# Changing a minibinder against an SCP2 domain-containing protein

The target was an SCP2 domain-containing protein from Actinomycetes.

Target sequence: MPDLSVEAISRLSPSELIALIDQLEPTTDGLADIDIDEIARLIDPAKLKGDEFVRLISGLQRLSGGTVDIARMGPQTFARLISGASKGQLDEVLSRPELRALILGEIFRRMTTHLRKEKARDVNAVVHWRFSGGSGEGGYDRYETVIADGACTVNRDMANSSRVTITMPPQDFLRLITSNASAPVLFMTGKLKLRGDLPFAAGMLSMFDLPKP

Starting binder sequence: SSLQEKFRQIFRKIYLKLFERLQKKTGSSSITEEDFEKLLEKNVEAADNFFNQVFEYYYENNDDGDFDFDFDFDDLDYAIDEFIDFLIPYLD

In silico complex, binder last:
């Protein structure tokens, strides 16, 4: 039985950690007691080579059965991992449809819980989000956020007409929400496209208190 | 849309003005546009504040979408200098 203590794991190289994760099963004794946030804090994307980042994320997802492990990750740890990853590392993760859906879904879930109610109190708006490189209509992954009555909800039904539609590559979205890209700059370069109410779009992100790395 | 395209053009021209001002104030022609992009990426909050100020200026002065876009940006010159002065210490 491998030693699953944080102390033992902290001494492993990235390749050794990947190998350990690969030999474990979700039913392994002691696995359910592991604090995923503590393990995630040991991962430094800058020290990873080749495809090690995507292999670690995939392995952790396999052991956890999906979003449960990412949802248990603290907001600062989540933001640090995304912010610290290179564009190539993010591209590798986002090239996997299940990881892309997991990450985008988790981001929107966090956005709905971090709404600044005082700024959103009198807002009634539907925002459509379209992420390129997806499998949906026109090649987009689509999310709808509804801001009403001081609350924000997310769905994939896209049932309502939008006040604004925001289109961008998911890689740029991840950099935007971790404060590694400026929305006006993404707009200027054509990576972020808008349709609808420009003044609303310009102020929209200020309604969310998103964790910074 | 026509309004979105006009603002993209405004932002591009101001971006180039900022880059030119940075090169002029530092006396360095070796600073590349890529270097400037990375400088902005290190200072996202300041970049957002500046470009939102540009958006508000032109949007409030919009007359039915007819922008008289002045290449010298006289009305924004102080804001441009102030932002570039803020950024210079973050150069490597």

Every structure here was predicted, and every outcome was computed from those structures rather than measured.

## Q4A+E41N

For the mutant Q4A+E41N, predicted affinity rose over the starting binder. Binder Q4, in helix 1, had touched target F187 and L194 and hydrogen-bonded to the L194 backbone; the small, nonpolar alanine met target L198 instead. In helix 2, E41 had formed a salt bridge with target R175, whereas asparagine lay against target A181 and hydrogen-bonded to the S182 backbone.

Binder E37 and L40 also reached target V185, while binder D48 kept only its hydrogen bond to S182. The new arrangement may have outweighed the lost bonds, although neither change could be credited alone. This mutant became the parent sequence.

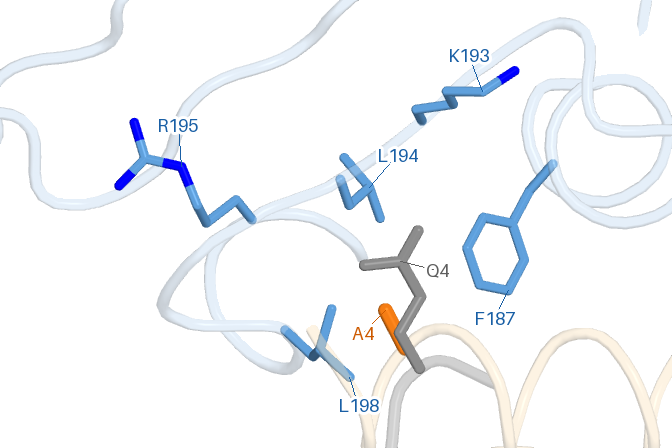
Q4A is shown near target F187, L194 and L198, with the old side chain gray, the new one orange and target residues blue. These views use one predicted model apiece and draw its polar contacts as dashes; the text goes by what most predictions agree on, which may be fewer bonds.

## Y15V+D48Y+F55V

The predicted effect of Y15V+D48Y+F55V was strongly negative, and the binder could not be placed reliably. In the parent sequence, Y15 had touched target M188, while in helix 3, D48 had hydrogen-bonded to target S182 and F55 had covered target L198 and P199. Two aromatic rings gave way to short valines and a small acid became bulky, so lost coverage or crowding could have been responsible.

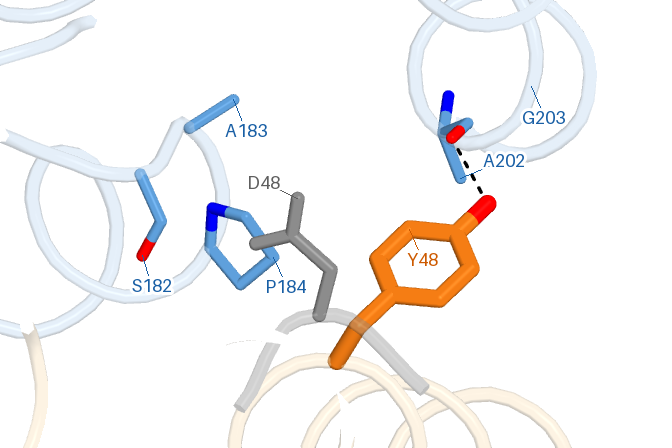
D48Y is shown beside target S182, P184 and A202.

## L3F+F11V+N52H

L3F+F11V+N52H was heavily disfavored by the calculation and gave no dependable binding geometry. Binder L3 had rested on target L198, and N52 had only grazed target P184 and A202. Binder F11, in helix 1, had spanned the nonpolar target residues P184, F187 and M188. Valine was plausibly too short for that patch, though the other changes may have contributed.

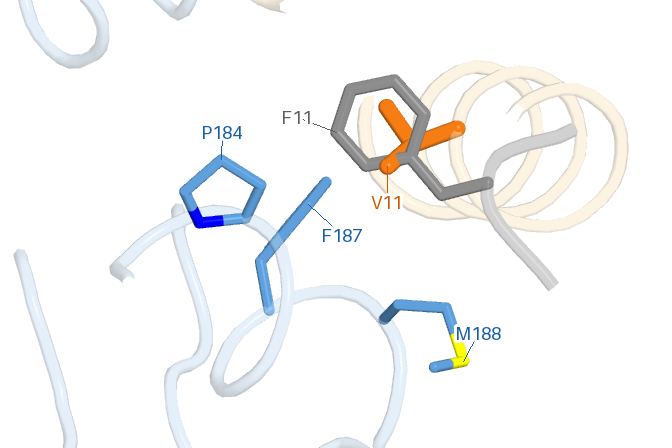
F11V is shown with target P184, F187 and M188.

## L3Y+R12W+Y15V

Predicted affinity fell steeply with L3Y+R12W+Y15V, all in helix 1. Binder Y3 still met target L198 and V15 still met target M188, but W12 only brushed the methionine that arginine had lain against. Binder F11 lost target P184, while binder F7 gained L198 and F51 gained M188. The larger rings may have shifted the helix, but these modest differences did not explain so large a drop.

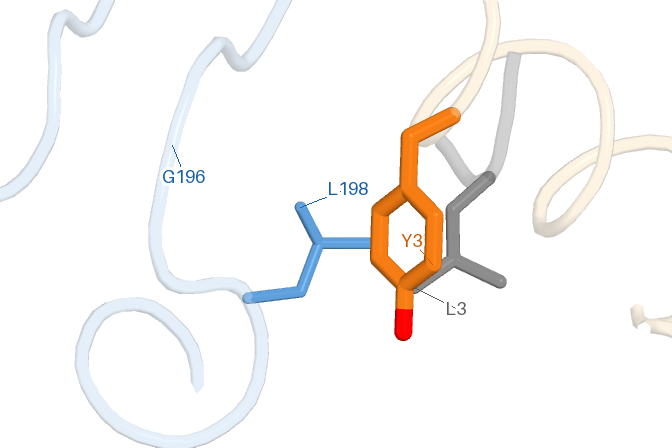
L3Y is shown near target G196 and L198.

## R8H+Y15N+L40P

R8H+Y15N+L40P was predicted to be severely damaging, leaving the binder's position uncertain. Binder R8 had stretched along target F187 and M188 and hydrogen-bonded to the F187 backbone, a reach that histidine would struggle to match. Binder Y15 had touched target M188, and L40 had touched target V185. Proline, lacking a backbone amide hydrogen, could also have distorted helix 2.

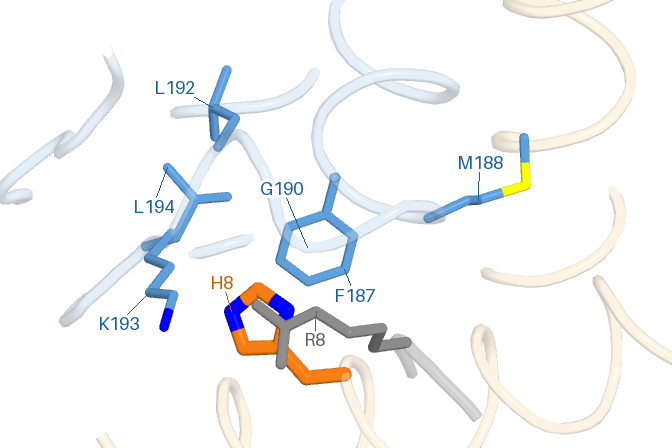
R8H is shown among target F187, M188, G190 and L192.

## F11Y+R12Q+Y59H

With F11Y+R12Q+Y59H, predicted affinity held about level. Binder Y11 covered target P184, F187 and M188 just as phenylalanine had. Q12 stayed against target M188 and hydrogen-bonded to its backbone, and H59, in helix 3, kept the contact with target P199. Binder F7 gained target L198 as A4 lost it. Rings at 11 and 59 and a flexible polar side chain at 12 apparently did the same jobs as before. The parent sequence was retained.

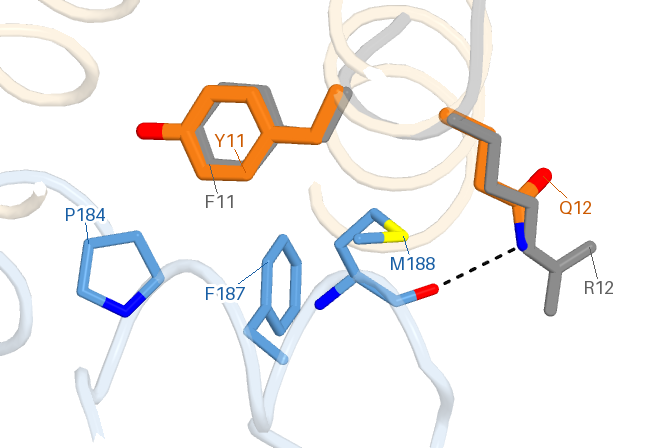
F11Y+R12Q is shown against target P184, F187 and M188.

## E37D+F55H

The calculation strongly disfavored E37D+F55H and found no trustworthy placement for it. Binder E37 had touched target V185, and aspartate offered the same charge with less reach. Histidine kept a ring at binder position 55, but a smaller, more polar one, probably a poor partner for target L198 and P199. The two effects could not be separated.

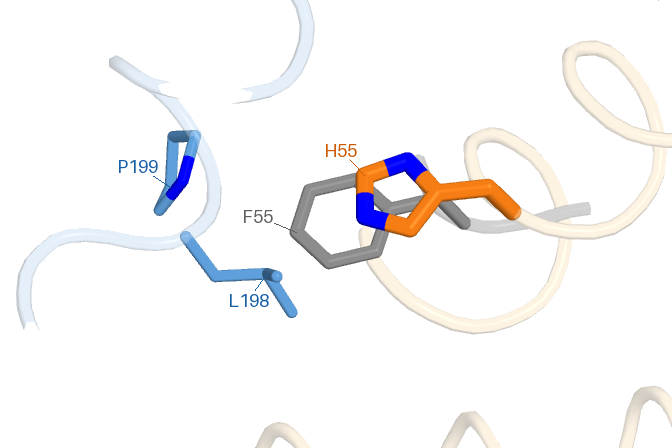
F55H is shown beside target L198 and P199.

## Y15G+A47T+Y90K

Y15G+A47T+Y90K was predicted to be advantageous. In helix 3, binder A47 had hardly reached target S182, and the larger threonine settled against it. Glycine at binder position 15 gave up most of the contact with target M188, but binder F51 now touched that methionine, and R8 added a hydrogen bond to the target L192 backbone. Position 90, in helix 4, had no consistent target contact before or after.

A closer fit around S182 and M188 may have helped, although no change was isolated. The tyrosine at 15 was evidently dispensable in this combination, so its loss alone was unlikely to explain the earlier drops. This mutant became the parent sequence, carrying Q4A+E41N with it.

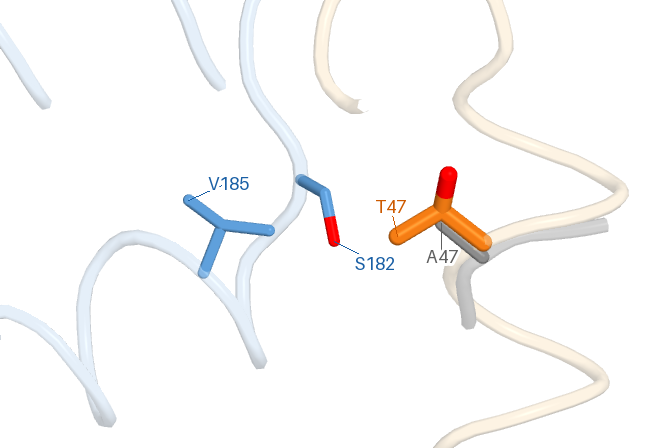
A47T is shown next to target S182 and V185.

## L3F+R8N+F11L

L3F+R8N+F11L had a negative predicted effect. Binder F3 stayed on target L198. N8 kept the contact and backbone hydrogen bond with target F187 but lost M188 and the bond to L192, while L11 held F187 and M188 without reaching P184. Elsewhere, binder F7 replaced A4 on L198, and binder E37 gained a salt bridge with target K191. Those gains apparently did not make up for the smaller side chains at 8 and 11.

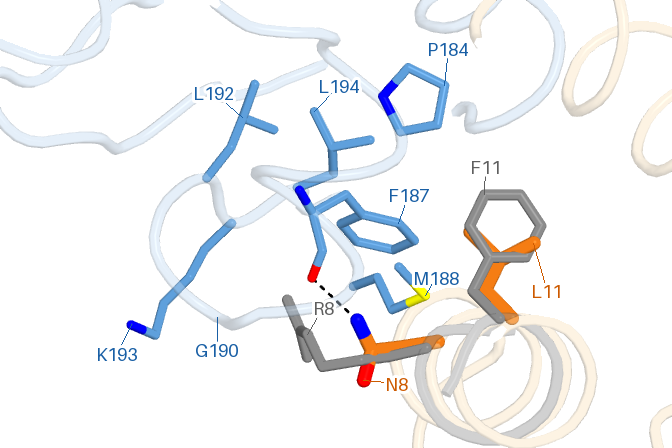
R8N+F11L is shown with target P184, F187, M188 and L192.

## L3E+F7M

L3E+F7M was predicted to be tolerated, with no real gain, so the parent sequence stayed. Binder E3 still lay against target L198, presumably through the nonpolar part of its side chain, and methionine took over from binder F7 on target F187. Binder R8 lost its hydrogen bond to the target L192 backbone, suggesting that this particular bond was optional.

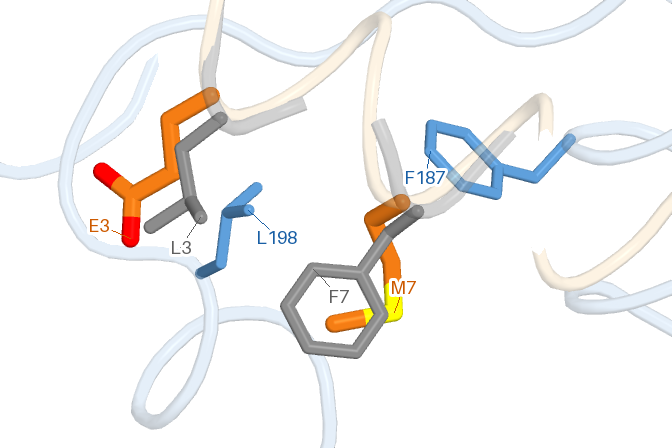
L3E+F7M is shown near target F187 and L198.

## R8K+F11V

For R8K+F11V, predicted affinity dropped sharply. Lysine preserved the positive charge at binder position 8 and still touched target F187, but lost M188 and the backbone hydrogen bonds to F187 and L192. Arginine's broad guanidinium group can donate hydrogen bonds in a geometry that lysine cannot copy, so charge alone may not have been enough.

Binder V11 kept F187 and M188 but, like leucine, missed target P184. Although binder F7 gained target L198, F55 came away from L198 and P199, hinting that the disturbance had spread to helix 3.

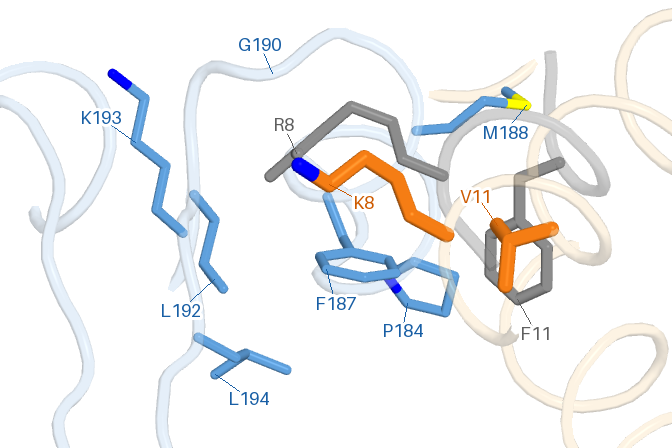
R8K+F11V is shown among target P184, F187, M188 and L192.

## L40S+F51L+F55Q

The mutant L40S+F51L+F55Q was predicted to be highly damaging, and its docking was unreliable. Binder L40 had covered target V185, F51 had covered P184 and M188, and F55 had covered L198, P199 and A202. Each replacement was smaller or more polar, so the binder probably lost too much of the hydrophobic surface that matched these target helices.

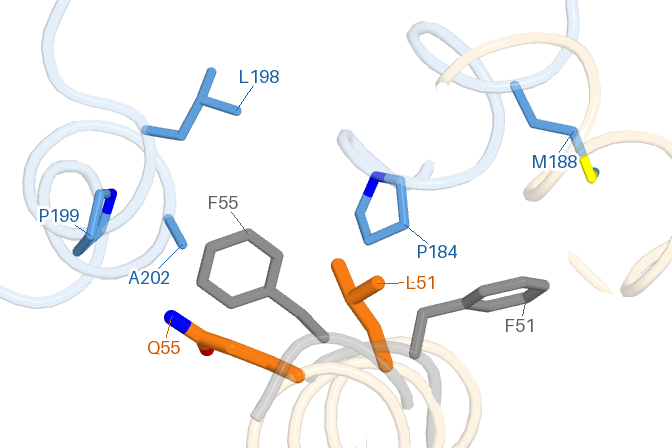
F51L+F55Q, laid onto the parent sequence's pose, is shown with target P184, M188, L198, P199 and A202.

## S1M+R12Y+N52G

The predicted effect of S1M+R12Y+N52G was neutral. Binder S1 and N52 had only skimmed target L194 and A202, respectively, and their replacements made no lasting contact. Binder Y12 gave up arginine's backbone hydrogen bond to target M188 and most of the contact with it. Meanwhile, binder R8 moved its hydrogen bonding from the target F187 and L192 backbones to that of M188, which may have compensated. The parent sequence was kept.

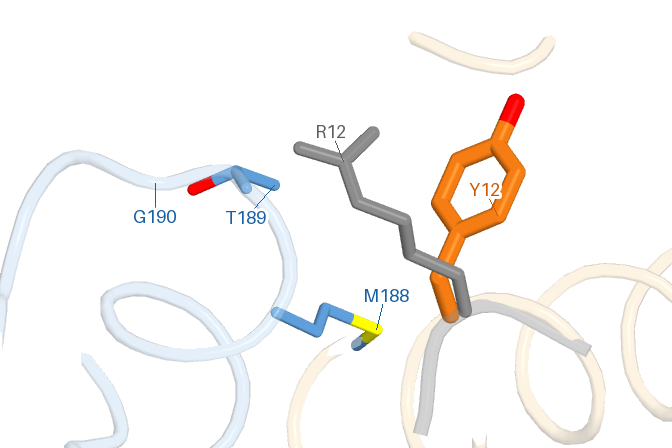
R12Y is shown beside target M188, T189 and G190.

## S1T+F11L+L40F

S1T+F11L+L40F was disfavored by the calculation. Binder T1 lost a marginal contact with target L194, F40 stayed on target V185, and L11 again kept target F187 and M188 but missed P184. Around them, binder L3 and A4 left target L198 as F7 arrived, binder F51 replaced E37 on V185, and binder V44 gained target N180. The missing ring at 11 was a recurring suspect, though the added bulk at 40 could also have mattered.

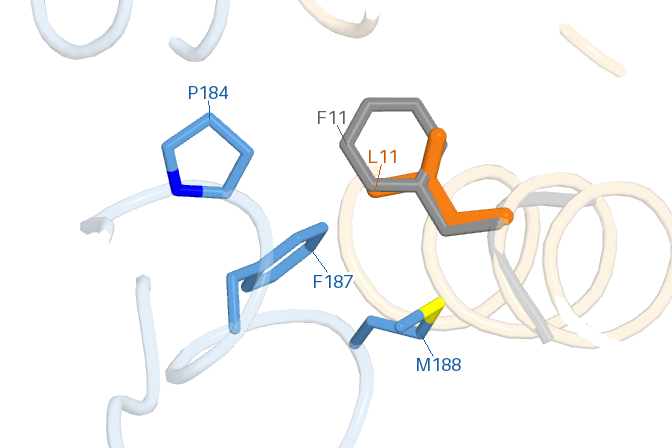
F11L is shown against target P184, F187 and M188.

## Y59F+N62H

Predicted affinity was essentially unchanged by Y59F+N62H, which was not carried forward. Binder F59 rested on target P199 as tyrosine had, suggesting that the hydroxyl added little. Binder position 62, in a loop, made no regular target contact with either side chain, and binder F7 picked up target L198.

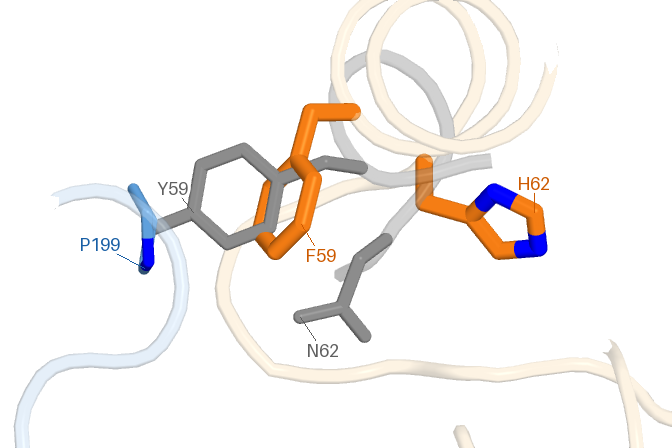
Y59F+N62H is shown with target P199.

## Y59M+F69L

Y59M+F69L was predicted to be tolerated and did not displace the parent sequence. Binder M59 only brushed target P199, so even a ring seemed unnecessary there. Binder loop position 69 had no stable target contact before or after, and binder F7 again replaced A4 on target L198.

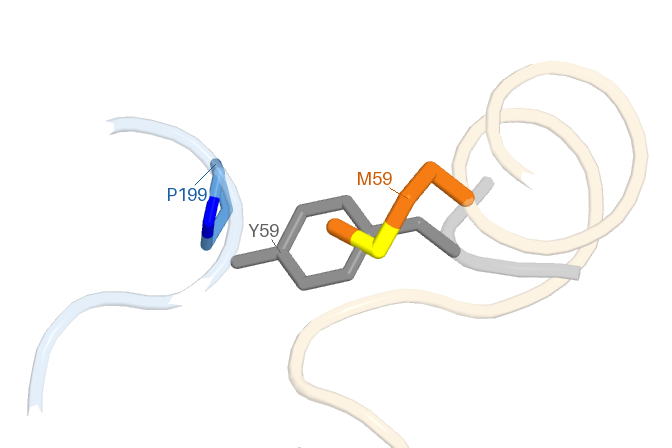
Y59M is shown next to target P199.

## The best design and what the target favored

The best design carried Q4A+E41N+Y15G+A47T+Y90K. Its predicted affinity was far above that of the starting binder, and its interface was modelled with confidence.

Final binder sequence: SSLAEKFRQIFRKIGLKLFERLQKKTGSSSITEEDFEKLLNKNVEATDNFFNQVFEYYYENNDDGDFDFDFDFDDLDYAIDEFIDFLIPKLD

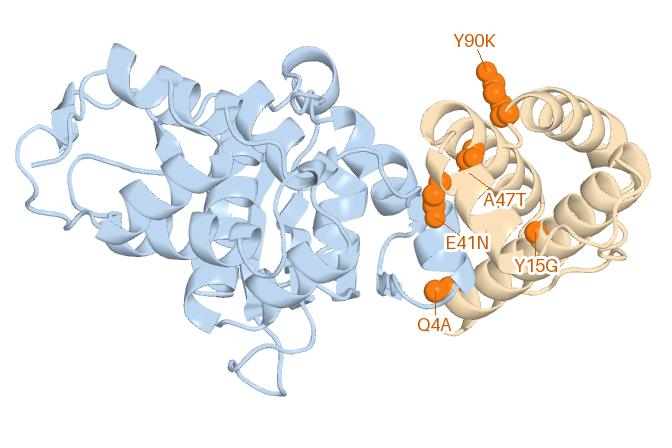
The final complex is shown with the target pale blue, the binder pale orange and the side chains that differ from the start as orange spheres.

The predictions favored broad hydrophobic coverage of the target's helices: an aromatic ring at binder position 11 across target P184, F187 and M188, and phenylalanine at 55 over target L198, P199 and A202. Binder F51 supported these on P184 and M188, as did L40 on V185. At binder position 8, they favored arginine, able to lie along F187 and M188 while hydrogen-bonding to the nearby target backbone.

Around target A181 and S182, the favored design used compact side chains, with binder N41 and D48 supplying hydrogen bonds and V44 and T47 fitting close. Binder positions 3, 7, 12 and 59 accepted some quite different side chains, and 4 and 15 could be small.

The changes to avoid were aliphatic residues at 11, smaller or polar residues at 55, and replacements for arginine at 8, even lysine. All came bundled with other changes, so these preferences were inferences from recurring predictions.